User: The target is a NERD domain-containing protein from Verrucomicrobiota.

Target sequence: MVIESIRQFNHAVPFVPYEIHMASGEHYDVPHPDFISISPRGSFVVVIDAKERPHHLNALLIERATLLNGQKRRRLRKRP

Starting antibody Fv, with heavy (HC) and light (LC) chains each numbered sequentially: VH: QVQLQESGPGLVKPSETLSLTCTVSGFSISNDAWHWVRQAPGKGLEWLGVIIFYAGPRYNTPFTSRLTISVDTSKNQFSLKLSSVTAADTAVYYCARSEQRVIEHWGQGTLVTVSS VL: EIVLTQSPDFQSVTPKEKVTITCRASQSVVFLLHWYQQKPDQSPKLLIKHGSEKASGIPSRFSGSGSGTDFTLTINSLEAEDAATYYCQQSLYLPYTFGQGTKLEIK

All structures and binding changes discussed here are computational predictions, not experimental observations.

What happens in the first round, with HC R58M and LC F31W?

Advisor: Predicted binding is far weaker, so the starting design remains the reference. There, HC Arg58 forms a salt bridge with target Glu52, and LC Phe31 nestles against target Ser37 through Pro40, Phe44 and Val46. Methionine removes the charge and tryptophan adds bulk, but the variant cannot be placed reliably on the target, and neither mutation can be singled out.

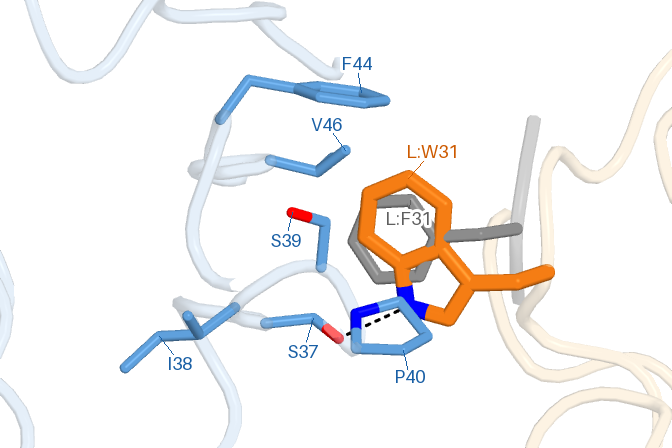
LC F31W near target Ser37 through Pro40, Phe44 and Val46, with the old side chain gray, the new one orange and target residues blue. Dashes in these pictures mark polar contacts in a single prediction; a bond that most other predictions lack is treated as absent in the text.

User: What about HC D32A with LC E53Y?

Advisor: Predicted affinity is essentially unchanged, and the reference stays. HC Ala32 keeps the hydrogen bond to target His32, which uses the binder's backbone and so need not depend on aspartate. LC Tyr53 loses the glutamate's contact with target Pro40. Meanwhile, target Asp34 gains a hydrogen bond from HC Ser98 and loses one from HC Arg101.

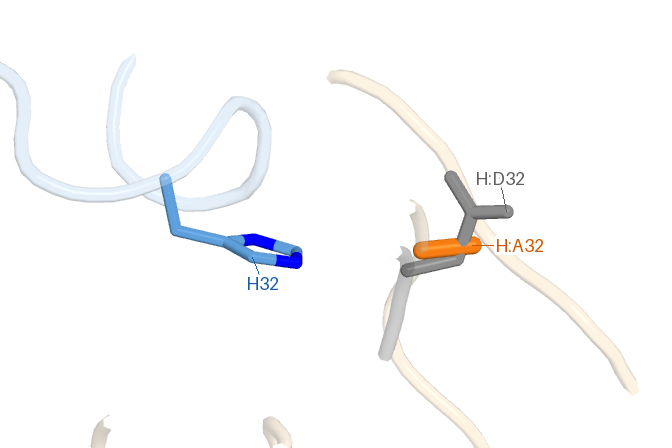
HC D32A beside target His32.

User: How does HC E99Y fare?

Advisor: It is a better predicted binder and becomes the reference. In CDR-H3, HC Glu99 hydrogen-bonds to target His11. Tyrosine instead bonds to the backbone of target Asn10 and His11, both in a helix, and rests against His11 and Pro33. The gain probably comes from combining a polar tip with a ring that covers more surface.

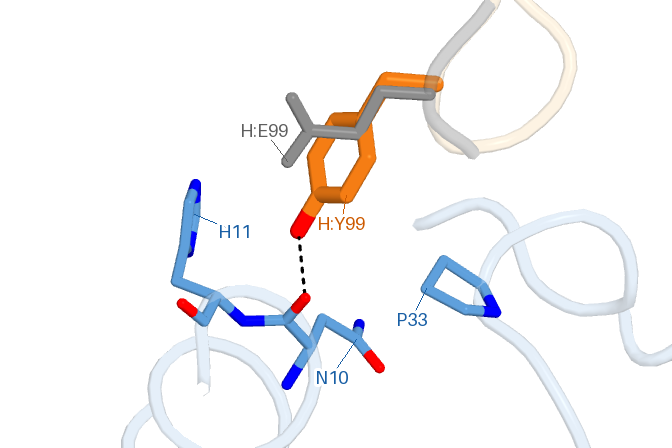
HC E99Y with target Asn10, His11 and Pro33.

User: And LC F31K?

Advisor: Predicted affinity decreases sharply, so phenylalanine stays. Its ring, in CDR-L1, covers target Ser37 through Pro40 and Val46, whereas the lysine variant has no dependable bound arrangement. A flexible, charged side chain is probably a poor match for this largely nonpolar patch.

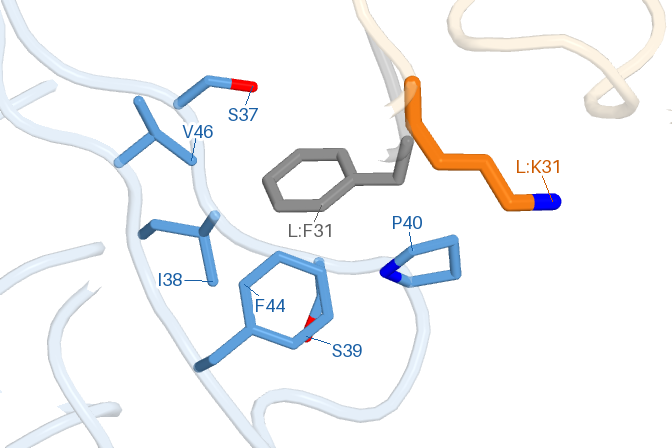
LC F31K with target Ser37 through Pro40, Phe44 and Val46.

User: What do LC F31L and LC E53I do together?

Advisor: The pair scores far below the reference and is dropped. LC Leu31 touches target Ser39, Pro40 and Phe44 but misses Ser37, Ile38 and Val46, which phenylalanine reaches. LC Ile53 retains the contact with target Pro40, while LC Val30 shifts from target His56 to Phe44. Losing the ring's coverage is a plausible cause, though this round does not isolate it.

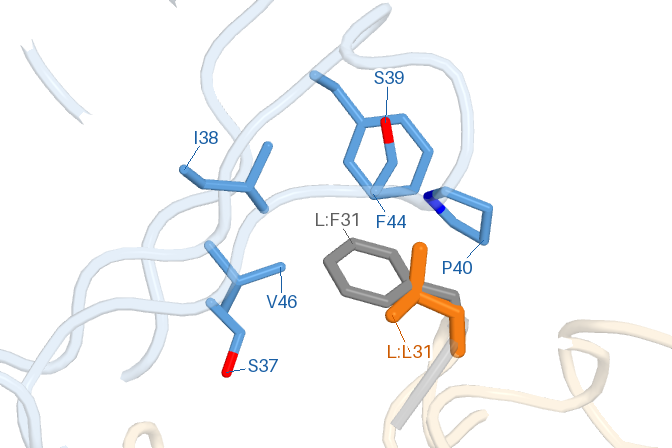
LC F31L against target Ser37 through Pro40, Phe44 and Val46.

User: What comes of HC Y54K with LC V30H?

Advisor: Predicted binding is stronger, and both mutations enter the reference. HC Tyr54's backbone hydrogen bond with target Lys78 disappears, and the new lysine finds no lasting partner. LC His30 lies against target His56, as valine does. Elsewhere, HC Ser30's backbone bonds to target His32 and HC Ala55 meets target Phe35, while HC Phe53 leaves target Pro80. The heavy-chain loops may settle differently, but the contacts do not clearly explain the gain.

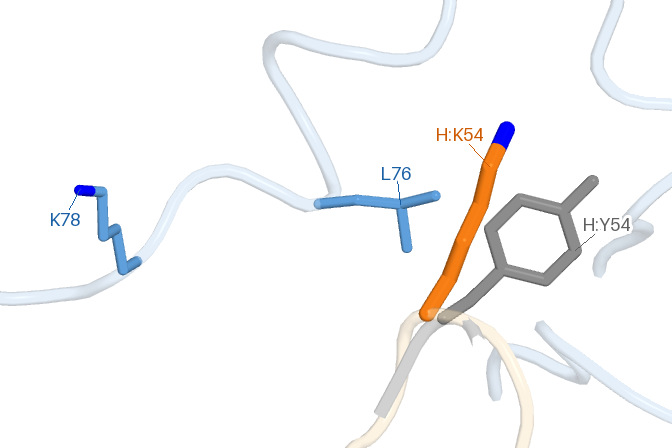
HC Y54K near target Leu76 and Lys78.

User: How about HC R58Y with LC H30L?

Advisor: This is a poorer predicted binder, so the reference holds. HC Tyr58 offers no stable replacement for arginine's salt bridge to target Glu52, while LC Leu30 still meets target His56. HC Asp32 also loses its bond to target His32, and HC Ala55 its contact with target Phe35. The missing charge pair may matter, but either mutation could contribute.

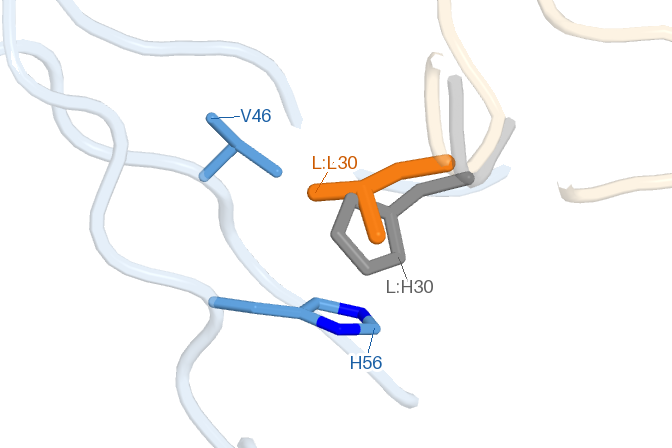
LC H30L with target Val46 and His56.

User: What is the effect of HC Q100E and HC R101M?

Advisor: Predicted binding is much weaker, and neither is kept. HC Glu100 preserves glutamine's hydrogen bonds to target Asn10 and Ser37. HC Met101 lies against target Asp34, Ile36, Ser37 and Ile48 but cannot form arginine's salt bridge to Asp34. Together the mutations make CDR-H3 more negative beside an acidic target residue, which probably outweighs the hydrogen bonds gained nearby.

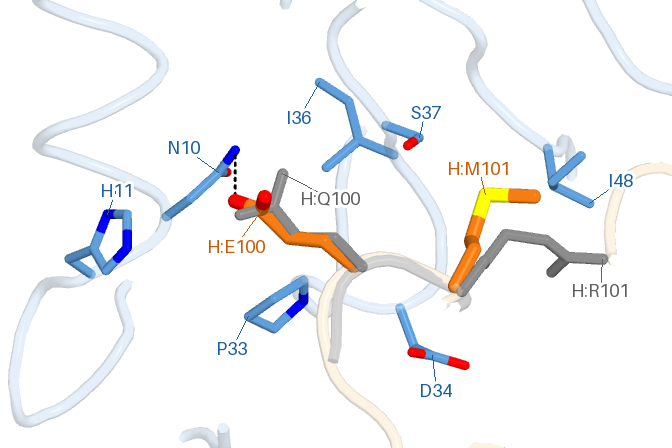
HC Q100E and R101M amid target Asn10, Asp34, Ile36, Ser37 and Ile48.

User: And HC R58K with HC S98D?

Advisor: The variant scores far below the reference and is set aside. In the reference, HC Arg58 pairs with target Glu52 and HC Ser98 just grazes target Asp34. The variant's placement is too uncertain to assign contacts. Repulsion between the new aspartate and target Asp34 is plausible, as is a cost from lysine's shorter reach.

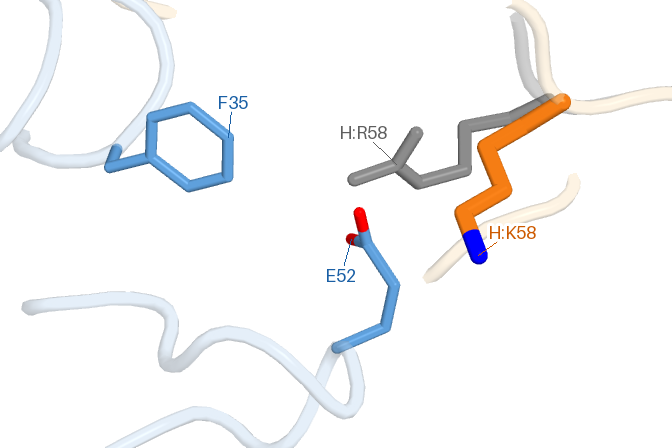
HC R58K near target Phe35 and Glu52, with the variant laid onto the reference's pose.

User: What happens with HC D32G and HC A55L?

Advisor: Predicted affinity increases, making this the reference. In CDR-H2, HC Leu55 keeps alanine's contact with target Phe35 and extends to Pro31. HC Gly32 only brushes target His32, giving up the backbone bond. Among other shifts, HC Ser98 gains a hydrogen bond to target Asp34, and HC Tyr99 to target His11. Broader nonpolar packing may help, as may glycine's flexibility, but their effects are not separated.

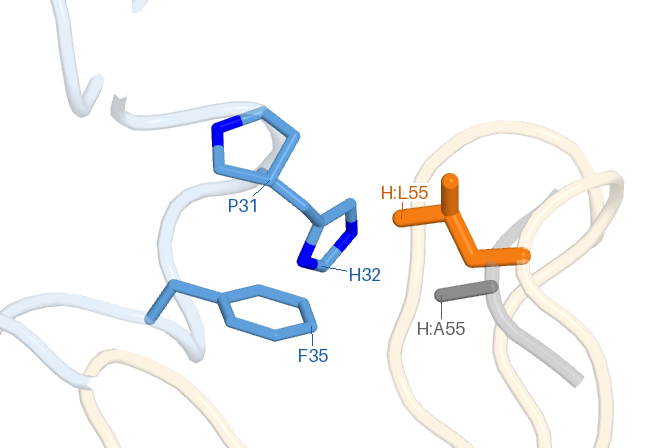
HC A55L with target Pro31, His32 and Phe35.

User: How do HC N31D and LC Y96R compare?

Advisor: They score above the reference and are both carried forward. In CDR-L3, LC Tyr96 hardly reaches target Asp34, whereas arginine forms a salt bridge with it. HC Asp31 keeps asparagine's backbone bond to target His32, and HC Arg58 adds a bond to the backbone of target Ala50. The new charge pair is a likely contributor, although it is not tested alone.

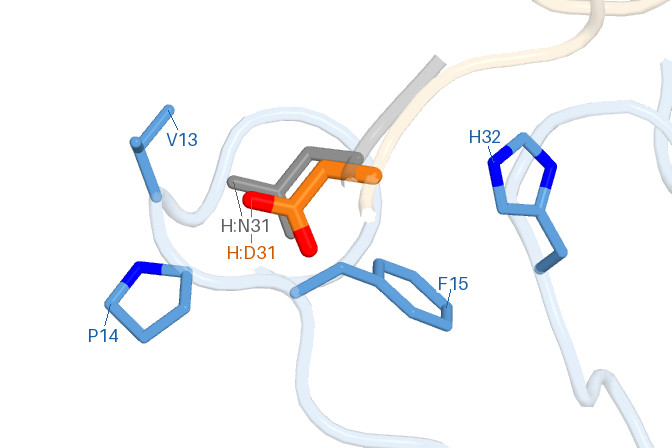
HC N31D near target Val13, Pro14, Phe15 and His32.

User: What about LC H30T with LC H50M?

Advisor: Predicted binding is weaker, so both histidines stay. LC Thr30 still touches target His56. In CDR-L2, LC Met50 keeps the contact with target Pro40 but loses histidine's hydrogen bond and packing with target Ser37. That serine may prefer a polar partner, though the threonine could share responsibility.

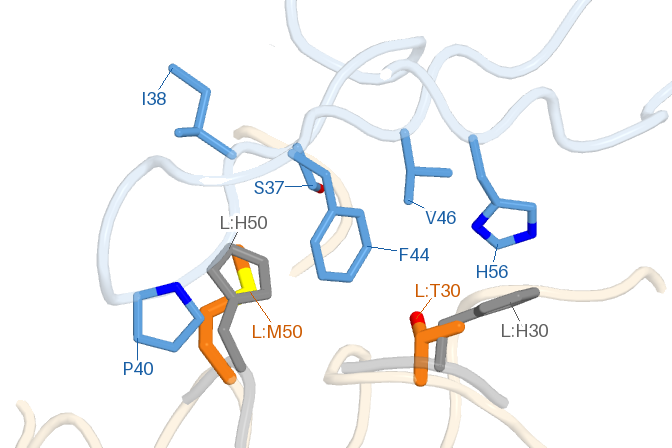
LC H50M and H30T with target Ser37, Pro40, Phe44 and His56.

User: What follows from HC D31I and LC E53Y?

Advisor: The result is a much poorer predicted binder, and the reference stands. HC Ile31 loses the backbone bond to target His32, only skimming it and target Val13. LC Tyr53 rests more fully on target Pro40 than glutamate does, but LC His50 loses its hold on target Ser37. Since LC E53Y appears tolerated in the second round, suspicion leans toward the branched, nonpolar isoleucine, although the surrounding sequence differs.

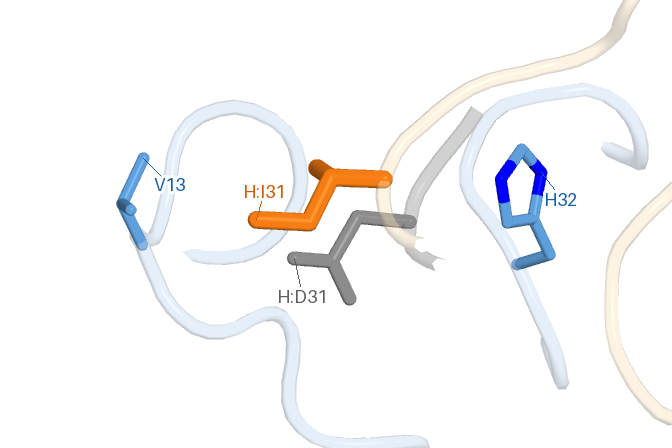
HC D31I beside target Val13 and His32.

User: How does HC S98R do?

Advisor: Predicted affinity decreases greatly, so serine is retained. Arginine replaces serine's hydrogen bond to target Asp34 with a salt bridge and packing. However, HC Arg58 loses its bond to target Ala50 and its packing against Glu52, and HC Tyr99 no longer rests on target Asn10. With HC Arg101 and LC Arg96 already nearby, another bulky cation probably crowds the site.

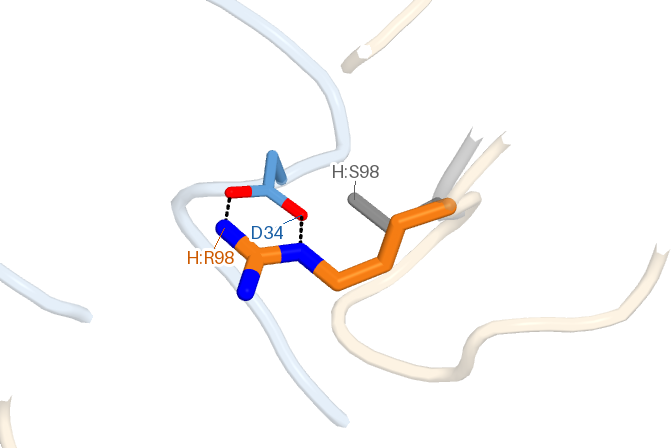
HC S98R beside target Asp34.

User: And HC S30K with LC Y93G?

Advisor: The pair scores about level with the reference, which is kept. Neither serine nor lysine at HC position 30 engages the target consistently. LC Gly93 gives up tyrosine's contact with target Pro54, and some polar links vanish, including HC Arg101's salt bridge to target Glu52. The contacts do not explain why this costs so little.

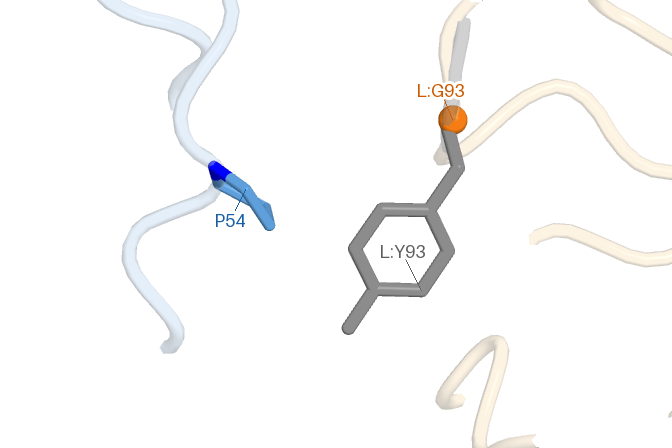
LC Y93G near target Pro54.

User: Which design is best overall, and what does this target want from a binder?

Advisor: The best carries HC N31D, D32G, Y54K, A55L and E99Y with LC V30H and Y96R. Its predicted binding is far stronger than the starting design's, and its interface is modelled with confidence.

Final sequences: VH: QVQLQESGPGLVKPSETLSLTCTVSGFSISDGAWHWVRQAPGKGLEWLGVIIFKLGPRYNTPFTSRLTISVDTSKNQFSLKLSSVTAADTAVYYCARSYQRVIEHWGQGTLVTVSS VL: EIVLTQSPDFQSVTPKEKVTITCRASQSVHFLLHWYQQKPDQSPKLLIKHGSEKASGIPSRFSGSGSGTDFTLTINSLEAEDAATYYCQQSLYLPRTFGQGTKLEIK

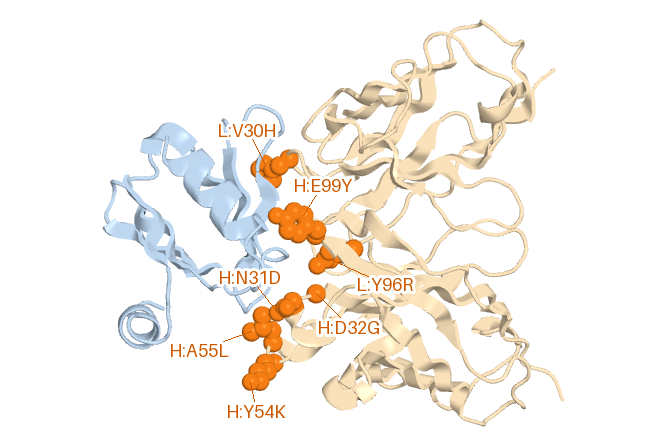
The whole final complex, with the target pale blue, the binder pale orange and side chains that differ from the start as orange spheres.

The predictions favor well-placed positive charge facing target Asp34 and Glu52, supplied by LC Arg96, HC Arg58 and HC Arg101, alongside a small hydrogen-bonding residue at HC position 98. They also favor aromatic rings: LC Phe31 over the patch around target Ile38, Phe44 and Val46, and HC Tyr99 against target Asn10, His11 and Pro33.

Paired mutations lend more tentative support to nonpolar HC Leu55 at target Pro31 and Phe35, polar LC His50 at target Ser37, LC His30 at target His56, and a small polar residue at HC position 31 that preserves the backbone bond to target His32.

The predictions argue against replacing LC Phe31, removing the interface arginines or adding acidic residues near target Asp34. They also disfavor arginine at HC position 98, where a new salt bridge comes at the expense of other contacts.